Fitting a minibinder to prefoldin subunit 6

An arginine, long and positively charged, projects from a helix near a pair of strands in probable prefoldin subunit 6 of spider mites (Tetranychidae). This protein was the target for a 66-residue minibinder. Every structure and binding verdict here came from computation rather than experiment.

Target sequence: MESKNMSTKLADEIAKFNNLQKEYQKVCTTHQQLDEQLNENKIVKQEFDLLDESSAVYKLIGPALIKQELKEAKDNVQNRIKYISTEMKKQEELLKRIEKQQLEQKEVIGKLQKQG

Starting binder: SSFPADARILWPYGGSGGENVVFVVVPDEAESSASSPEDEEELLARILPLVLAMMERRMRRMRRLQ

Predicted structure:
Amino acid sequence: MESKNMSTKLADEIAKFNNLQKEYQKVCTTHQQLDEQLNENKIVKQEFDLLDESSAVYKLIGPALIKQELKEAKDNVQNRIKYISTEMKKQEELLKRIEKQQLEQKEVIGKLQKQG
Amino acid sequence: SSFPADARILWPYGGSGGENVVFVVVPDEAESSASSPEDEEELLARILPLVLAMMERRMRRMRRLQ
């Protein structure tokens, strides 16, 4: 006969594991979105690197197209690439931490199941 | 043609929550045939609605769905 306390404790630990799975999926989704953004910015950077200084580049600001120096456009995209790359690394580190927490939680649940 | 054939629209969307920007590139070869200020204004007027429509459509898709 299991006590009510033990059954509640097992249910609580299973709920924690399920929440970790939800967090994991959210971080994966964010990471995928960042990866798509990074790839688009890299393609733009590659296009800029092929241009010479005689090419005209315009930047859309609100409803207006403003002519921009090629160097400034390159710097803009490179800064965006750096930002996105940093955010992706943060998501990758978070995924590793969640994976570790999931393994630890799986052990806790397993011990409780053996006690019951 | 009335437009440079290889003008390109580049959208490095994303990054921080700052400026969303679209770049329009007009290569040097296109400038030799349409390099007057009036030709540049015509080019921009023709592509601006397309750029705005693309940005609106993409922003709706990139807004997290409920």
């Amino acid at each position: 006969m299991e006590s009510k306390n033990m059954s509640t404790k097992l249910a609580d630990e299973i709920a924690k594991f399920n929440n970790l799975q939800k967090e994991y999926q959210k971080v994966c989704t964010t990471h995928q979105q960042l990866d798509e953004q990074l790839n688009e910015n890299k393609i733009v950077k590659q296009e800029f690197d092929l241009l010479d200084e005689s090419s005209a580049v315009y930047k859309l600001i609100g409803p207006a197209l403003i002519k921009q120096e090629l160097k400034e456009a390159k710097d803009n995209v490179q800064n965006r690439i750096k930002y996105i790359s940093t955010e992706m690394k943060k998501q990758e580190e978070l995924l590793k931490r969640i994976e570790k927490q999931q393994l630890e939680q799986k052990e806790v649940i397993g011990k409780l199941q053996k006690q019951g | 043609s009335s437009f440079p054939a290889d003008a390109r629209i580049l959208w490095p969307y994303g990054g921080s929550g700052g400026e969303n920007v679209v770049f329009v590139v007009v290569p040097d070869e296109a400038e030799s045939s349409a390099s007057s200020p009036e030709d540049e204004e015509e080019l921009l007027a023709r592509i601006l609605p397309l750029v705005l429509a693309m940005m609106e459509r993409r922003m709706r898709r990139m807004r997290r769905l409920q």

The starting design had no reliable modelled position on the target. Each step made substitutions in the current lead, at first the starting design, and was judged against it.

Step 1 put proline in place of Tyr13 and lysine in place of Asp28, both in binder loops. Predicted binding was stronger, and this became the current lead. A defined complex appeared, with Pro13 against target Gln37 and Glu40 and its backbone hydrogen-bonded to target Asn41 and Arg80. Lys28 rested on target Ser54. Proline may have stiffened its loop usefully, though either substitution could have been responsible.

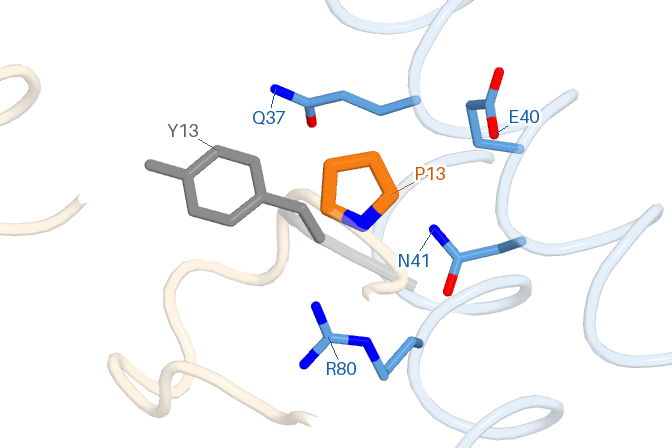
Proline in place of Tyr13 near target Gln37, Glu40, Asn41 and Arg80, with the old side chain gray, the new one orange and target residues blue. These views use one predicted model apiece and draw its polar contacts as dashes; some don't hold up in repeat predictions, and the text doesn't count them.

Step 2 tried asparagine in place of Ser16 and leucine in place of Phe23. Predicted binding weakened, and the pair was dropped. Ser16 had lain against target Tyr83, while Phe23, on the binder's second strand, had nestled among target Phe48, Val57, Lys59, Ala73, Asn76 and Val77. The variant had no dependable placement, perhaps because leucine filled that largely hydrophobic space less well.

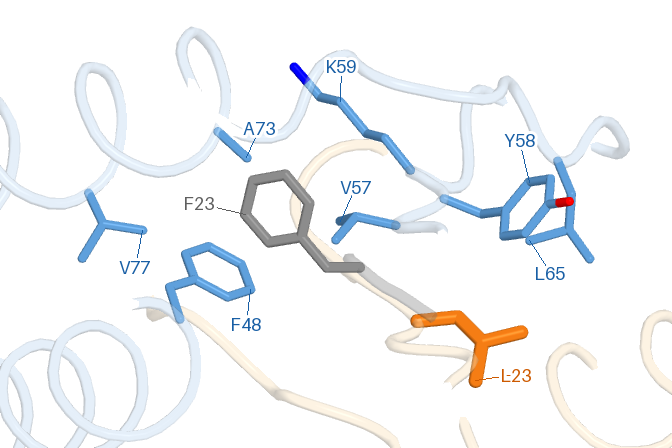
Leucine in place of Phe23 near target Phe48, Val57, Lys59 and Val77.

Step 3 changed the binder's helix, with alanine in place of Leu48 and lysine in place of Met55. The result, stronger predicted binding, made this the current lead. Alanine kept leucine's contact with target Leu65 but gave up target Pro63, and lysine only grazed target Leu60, where methionine had packed. Binder Glu40 came to rest on target Tyr58, although Lys28 now lay near the like charge of target Lys67. The helix may have settled differently, but the contacts offered no clear explanation.

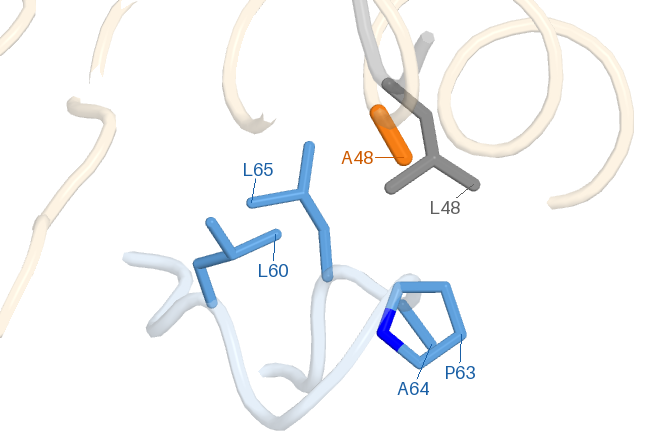
Alanine in place of Leu48 near target Leu60, Pro63 and Leu65.

Step 4 introduced arginine in place of Glu19, methionine in place of Val21 and leucine in place of Arg58. Predicted binding was weaker, so the current lead stayed. Arg19 made a backbone hydrogen bond to target Arg80, and Met21 reached beyond target Lys59 to Asn76 and Arg80. However, leucine could not keep Arg58's salt bridge to target Glu40, and binder Pro12 and Phe23 each lost a contact. These losses plausibly outweighed the gains.

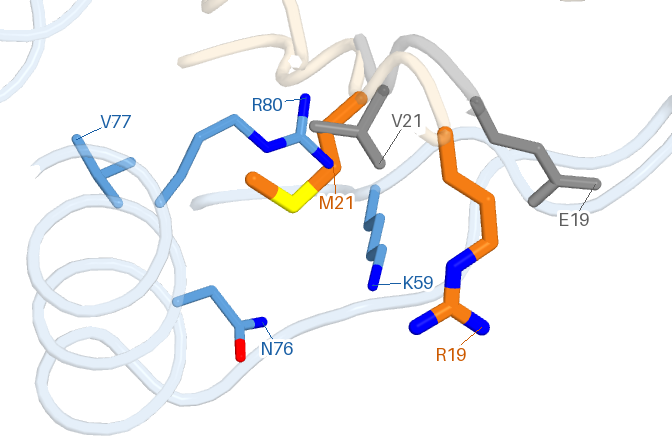
Methionine in place of Val21 and arginine in place of Glu19 near target Lys59, Asn76 and Arg80.

Step 5 placed tyrosine at Glu19, arginine at Ala48 and isoleucine at Leu65. This set was discarded, its predicted binding much weaker. No credible complex remained. Binder Glu19 and Leu65 had only brushed the target, but Ala48 had sat against target Leu65, a nonpolar neighbor that probably suited a long, charged side chain poorly.

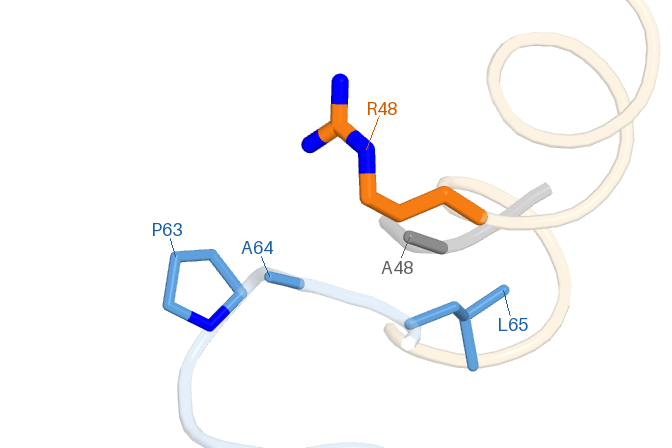
Arginine in place of Ala48 near target Pro63, Ala64 and Leu65.

Step 6 combined tyrosine in place of Gly15 with leucine in place of Phe23. Predicted binding fell below that of the current lead, which was retained. The model could not place this variant reliably. Gly15 had skimmed target Arg80, Tyr83 and Ile84, so a ring there may have crowded the loop, while Phe23's broad contact was again at stake.

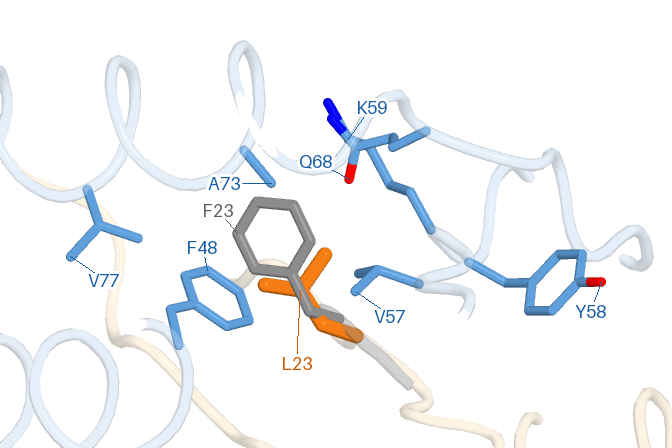
Leucine in place of Phe23 near target Phe48, Val57, Lys59 and Ala73.

Step 7 used glutamine in place of Pro27 and tryptophan in place of Leu44. Far weaker predicted binding ruled the pair out. Pro27 had lightly touched target Ser54 and Ser55, and Leu44 had packed against target Tyr58 and Leu65. With no trustworthy complex to inspect, excess bulk from tryptophan was only one possible cause.

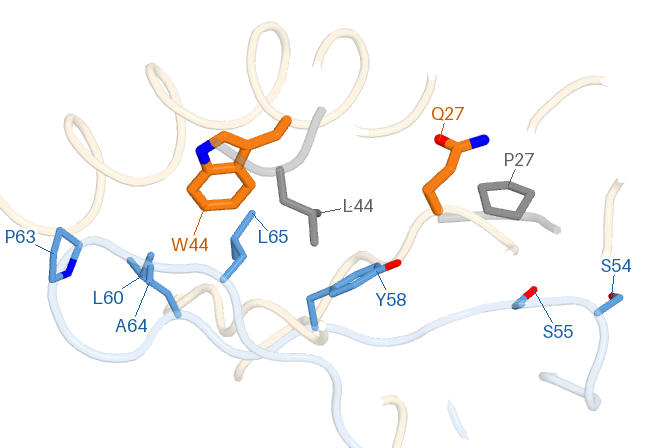
Tryptophan in place of Leu44 and glutamine in place of Pro27, overlaid on the earlier pose near target Ser54, Ser55, Tyr58 and Leu65.

Step 8 put valine in place of Glu40, alanine in place of Val51 and arginine in place of Leu52, all on the binder's helix. Predicted binding was weaker, and none was kept. Ala51, like valine, just reached target Leu60. Arg52 preserved leucine's packing on target Leu60 and Pro63 and added a hydrogen bond to the Pro63 backbone. Val40, however, lost glutamate's hydrogen bond and most of its contact with target Tyr58, the likeliest cost.

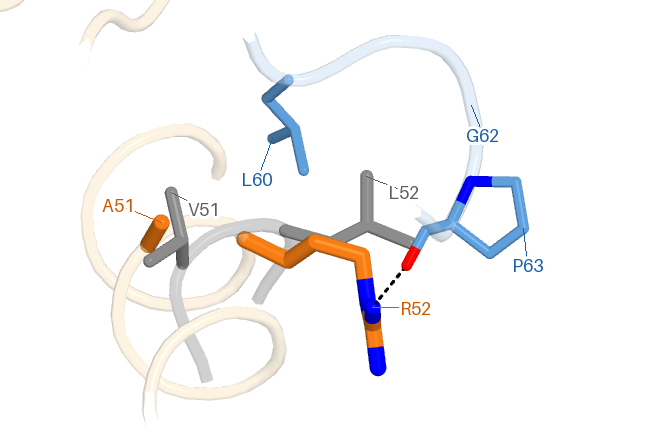
Arginine in place of Leu52 and alanine in place of Val51 near target Leu60, Gly62 and Pro63.

Step 9 paired leucine in place of Phe23 with phenylalanine in place of Leu65. Predicted binding was much weaker, leaving the current lead unchanged. Binder Leu65 had made only slight contact with target Gln33. All three variants carrying Leu23 had now lacked a settled position, which suggested that the ring at 23 mattered, although it was never replaced alone.

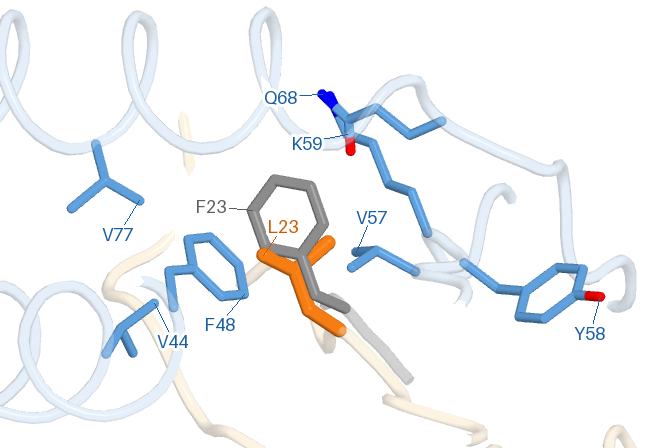
Leucine in place of Phe23 near target Val44, Phe48, Val57 and Val77.

Step 10 brought tyrosine in place of Pro12, leucine in place of Val26 and tyrosine in place of Val51. The variant had weaker predicted binding and was set aside. Pro12 had fitted against target Val44, Val77 and Arg80, with a backbone hydrogen bond to the last. Val26 had paired backbones with target Ala56 and leaned on target Tyr58. The binding arrangement became uncertain, possibly because tyrosine overfilled proline's space or leucine favored the strand less than valine.

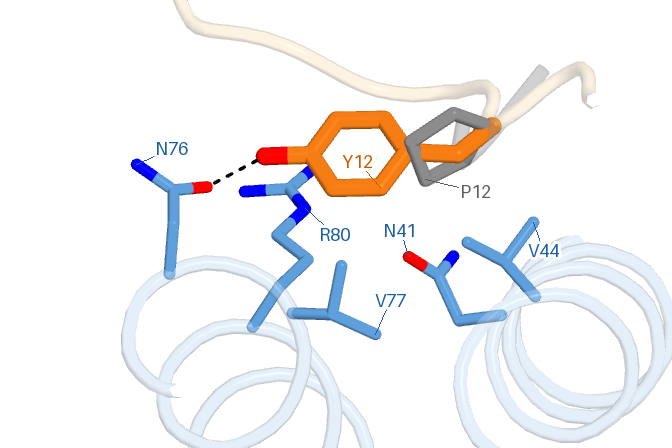
Tyrosine in place of Pro12 near target Asn41, Val44, Val77 and Arg80.

Step 11 tested arginine in place of Leu10, leucine in place of Gly15 and alanine in place of Val24. Predicted binding became far weaker, and all three were dropped. Leu10, on the binder's first strand, had covered target Val44, Glu47 and Phe48. Val24 had paired with the backbone of target Tyr58 and touched target Leu65. Losing these hydrophobic side chains, or the flexibility of glycine, could explain why no convincing complex formed.

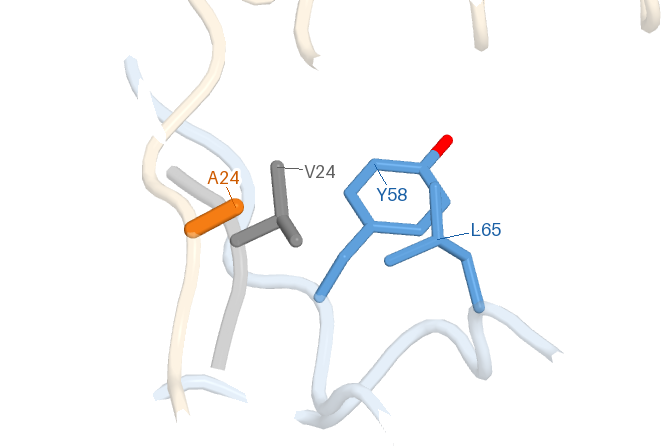
Alanine in place of Val24 near target Tyr58 and Leu65.

Step 12 set arginine in place of Phe23, leucine in place of Val25 and methionine in place of Lys28. The current lead was kept, as predicted binding was much weaker. Val25 had packed against target Leu51, and Lys28 had paired backbones with target Ser54. The variant found no stable placement, and a charge in Phe23's mostly nonpolar pocket was a plausible reason.

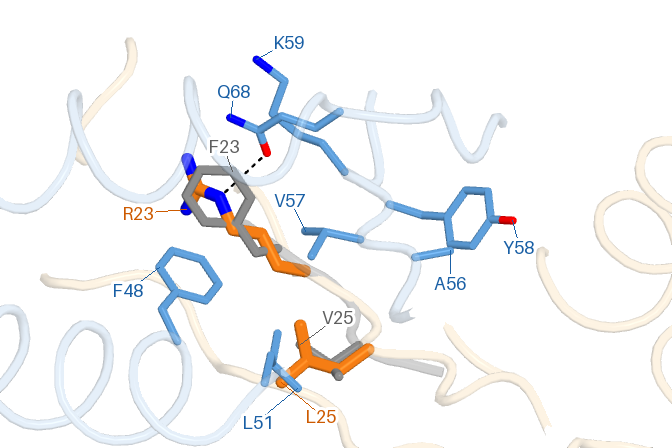
Arginine in place of Phe23 and leucine in place of Val25 near target Phe48, Leu51 and Val57.

Step 13 put glutamate in place of Pro13, glutamine in place of Gly14 and lysine in place of Arg58. Weaker predicted binding kept these out of the current lead. Gln14 packed on and hydrogen-bonded to target Arg80, which glycine had bonded through its backbone. But Glu13 lost proline's contact with target Glu40 and its backbone bond to Arg80. Lys58, though positive, did not maintain the salt bridge to target Glu40, which may have required arginine's longer reach.

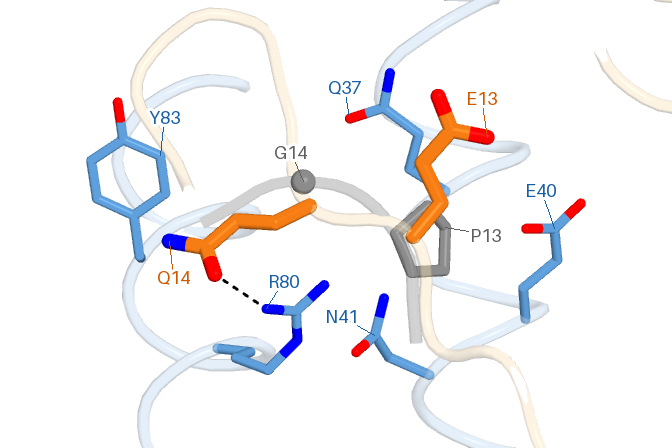
Glutamate in place of Pro13 and glutamine in place of Gly14 near target Gln37, Glu40, Asn41 and Arg80.

Step 14 tried histidine in place of Pro12, methionine in place of Lys28 and valine in place of Leu52. Predicted binding was far weaker, and the set was abandoned. No clear complex emerged. Histidine, like tyrosine, may have been too large beside target Val44 and Arg80, while the shorter valine may have lost hold of target Leu60 and Pro63.

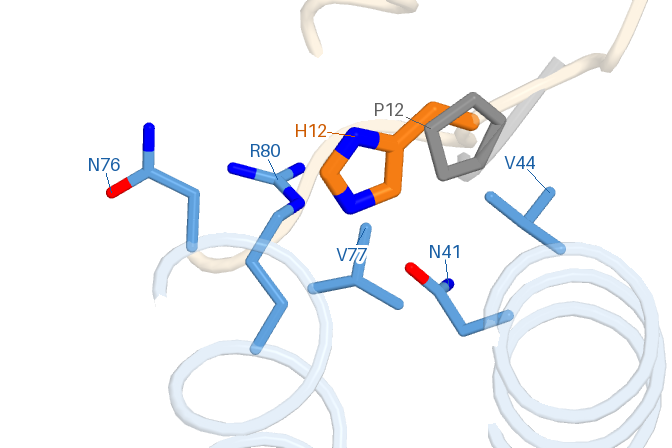
Histidine in place of Pro12 near target Asn41, Val44, Val77 and Arg80.

Step 15 introduced aspartate in place of Glu19, isoleucine in place of Val26 and alanine in place of Leu65. Predicted binding grew stronger, giving a new current lead. Asp19 formed a backbone hydrogen bond to target Arg80, which glutamate had only brushed, and binder Val21 also came against Arg80. Ile26, beta-branched like valine, kept the contacts with target Ala56 and Tyr58, while Ala65 had no consistent partner. Closer packing around Arg80 may have helped, though no substitution was isolated.

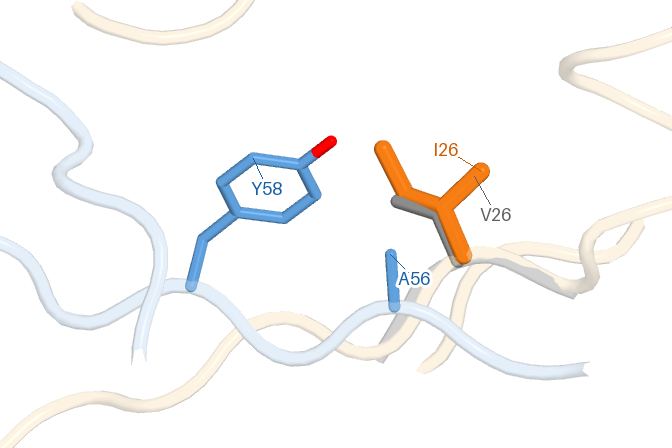
Isoleucine in place of Val26 near target Ala56 and Tyr58.

Step 16 used serine in place of Pro12, alanine in place of Val51 and arginine in place of Leu52. Predicted binding was much stronger, and all three entered the current lead. Serine gave up proline's packing but kept the backbone bond to target Arg80 and added hydrogen bonds to target Asn41 and Arg80. Ala51 and Arg52 behaved as in step 8, this time with binder Glu40 intact. Binder Trp11 gained contact with target Glu40, and Val22 with target Leu60, while Phe23 exchanged target Val57 and Asn76 for Val77. A small polar residue seemed to suit position 12, but the gain belonged to the combination.

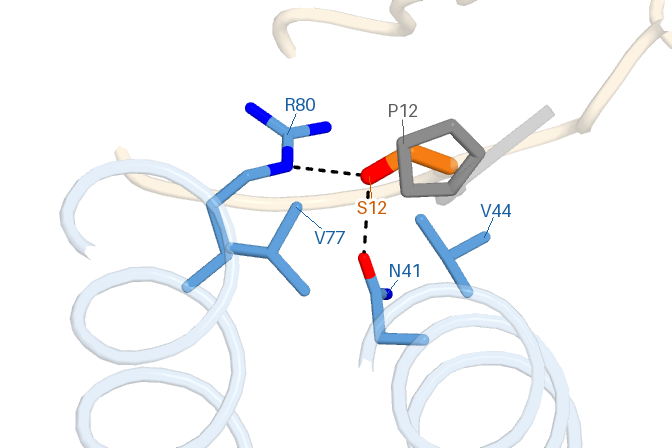
Serine in place of Pro12 near target Asn41, Val44, Val77 and Arg80.

This was the best design overall, carrying the substitutions of steps 1, 3, 15 and 16. Its modelled interface was well defined and its predicted binding far stronger than at the start.

Final binder: SSFPADARILWSPGGSGGDNVVFVVIPKEAESSASSPEDEEELLARIAPLARAMKERRMRRMRRAQ

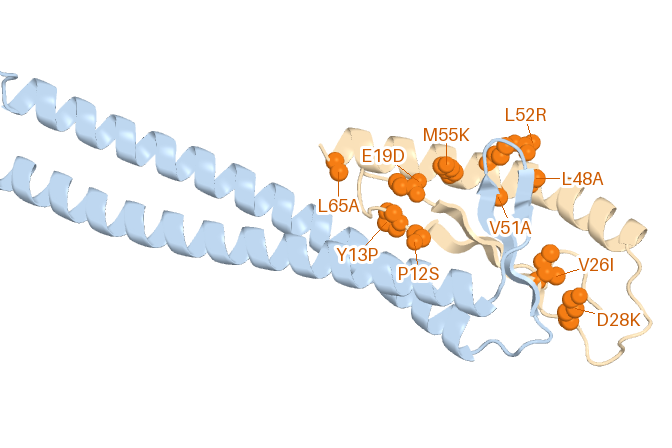
The whole final complex, with the target pale blue, the binder pale orange and side chains that differ from the start as orange spheres.

The predictions favored a binder that surrounded target Arg80 with hydrogen-bonding partners: a small polar Ser12, the backbone of Pro13, and an acidic Asp19, which formed a salt bridge in the final model. They also favored a beta-branched strand, with binder Val22, Val24 and Ile26 pairing with target Leu60, Tyr58 and Ala56, and hydrophobic cover for target Phe48 from Leu10, Val25 and the aromatic Phe23. On the binder's helix, Leu44 and a small Ala48 met target Leu65, Arg52 lay over target Pro63, and Glu40 bonded to target Tyr58. Binder Arg58 and Arg8 answered target Glu40 and Glu47.

Although every substitution was tested in company, the predictions argued against aromatic rings at binder position 12, bulk at 15 or 44, charge at 10, 23 or 48, and the loss of binder Phe23, Glu40 or Arg58.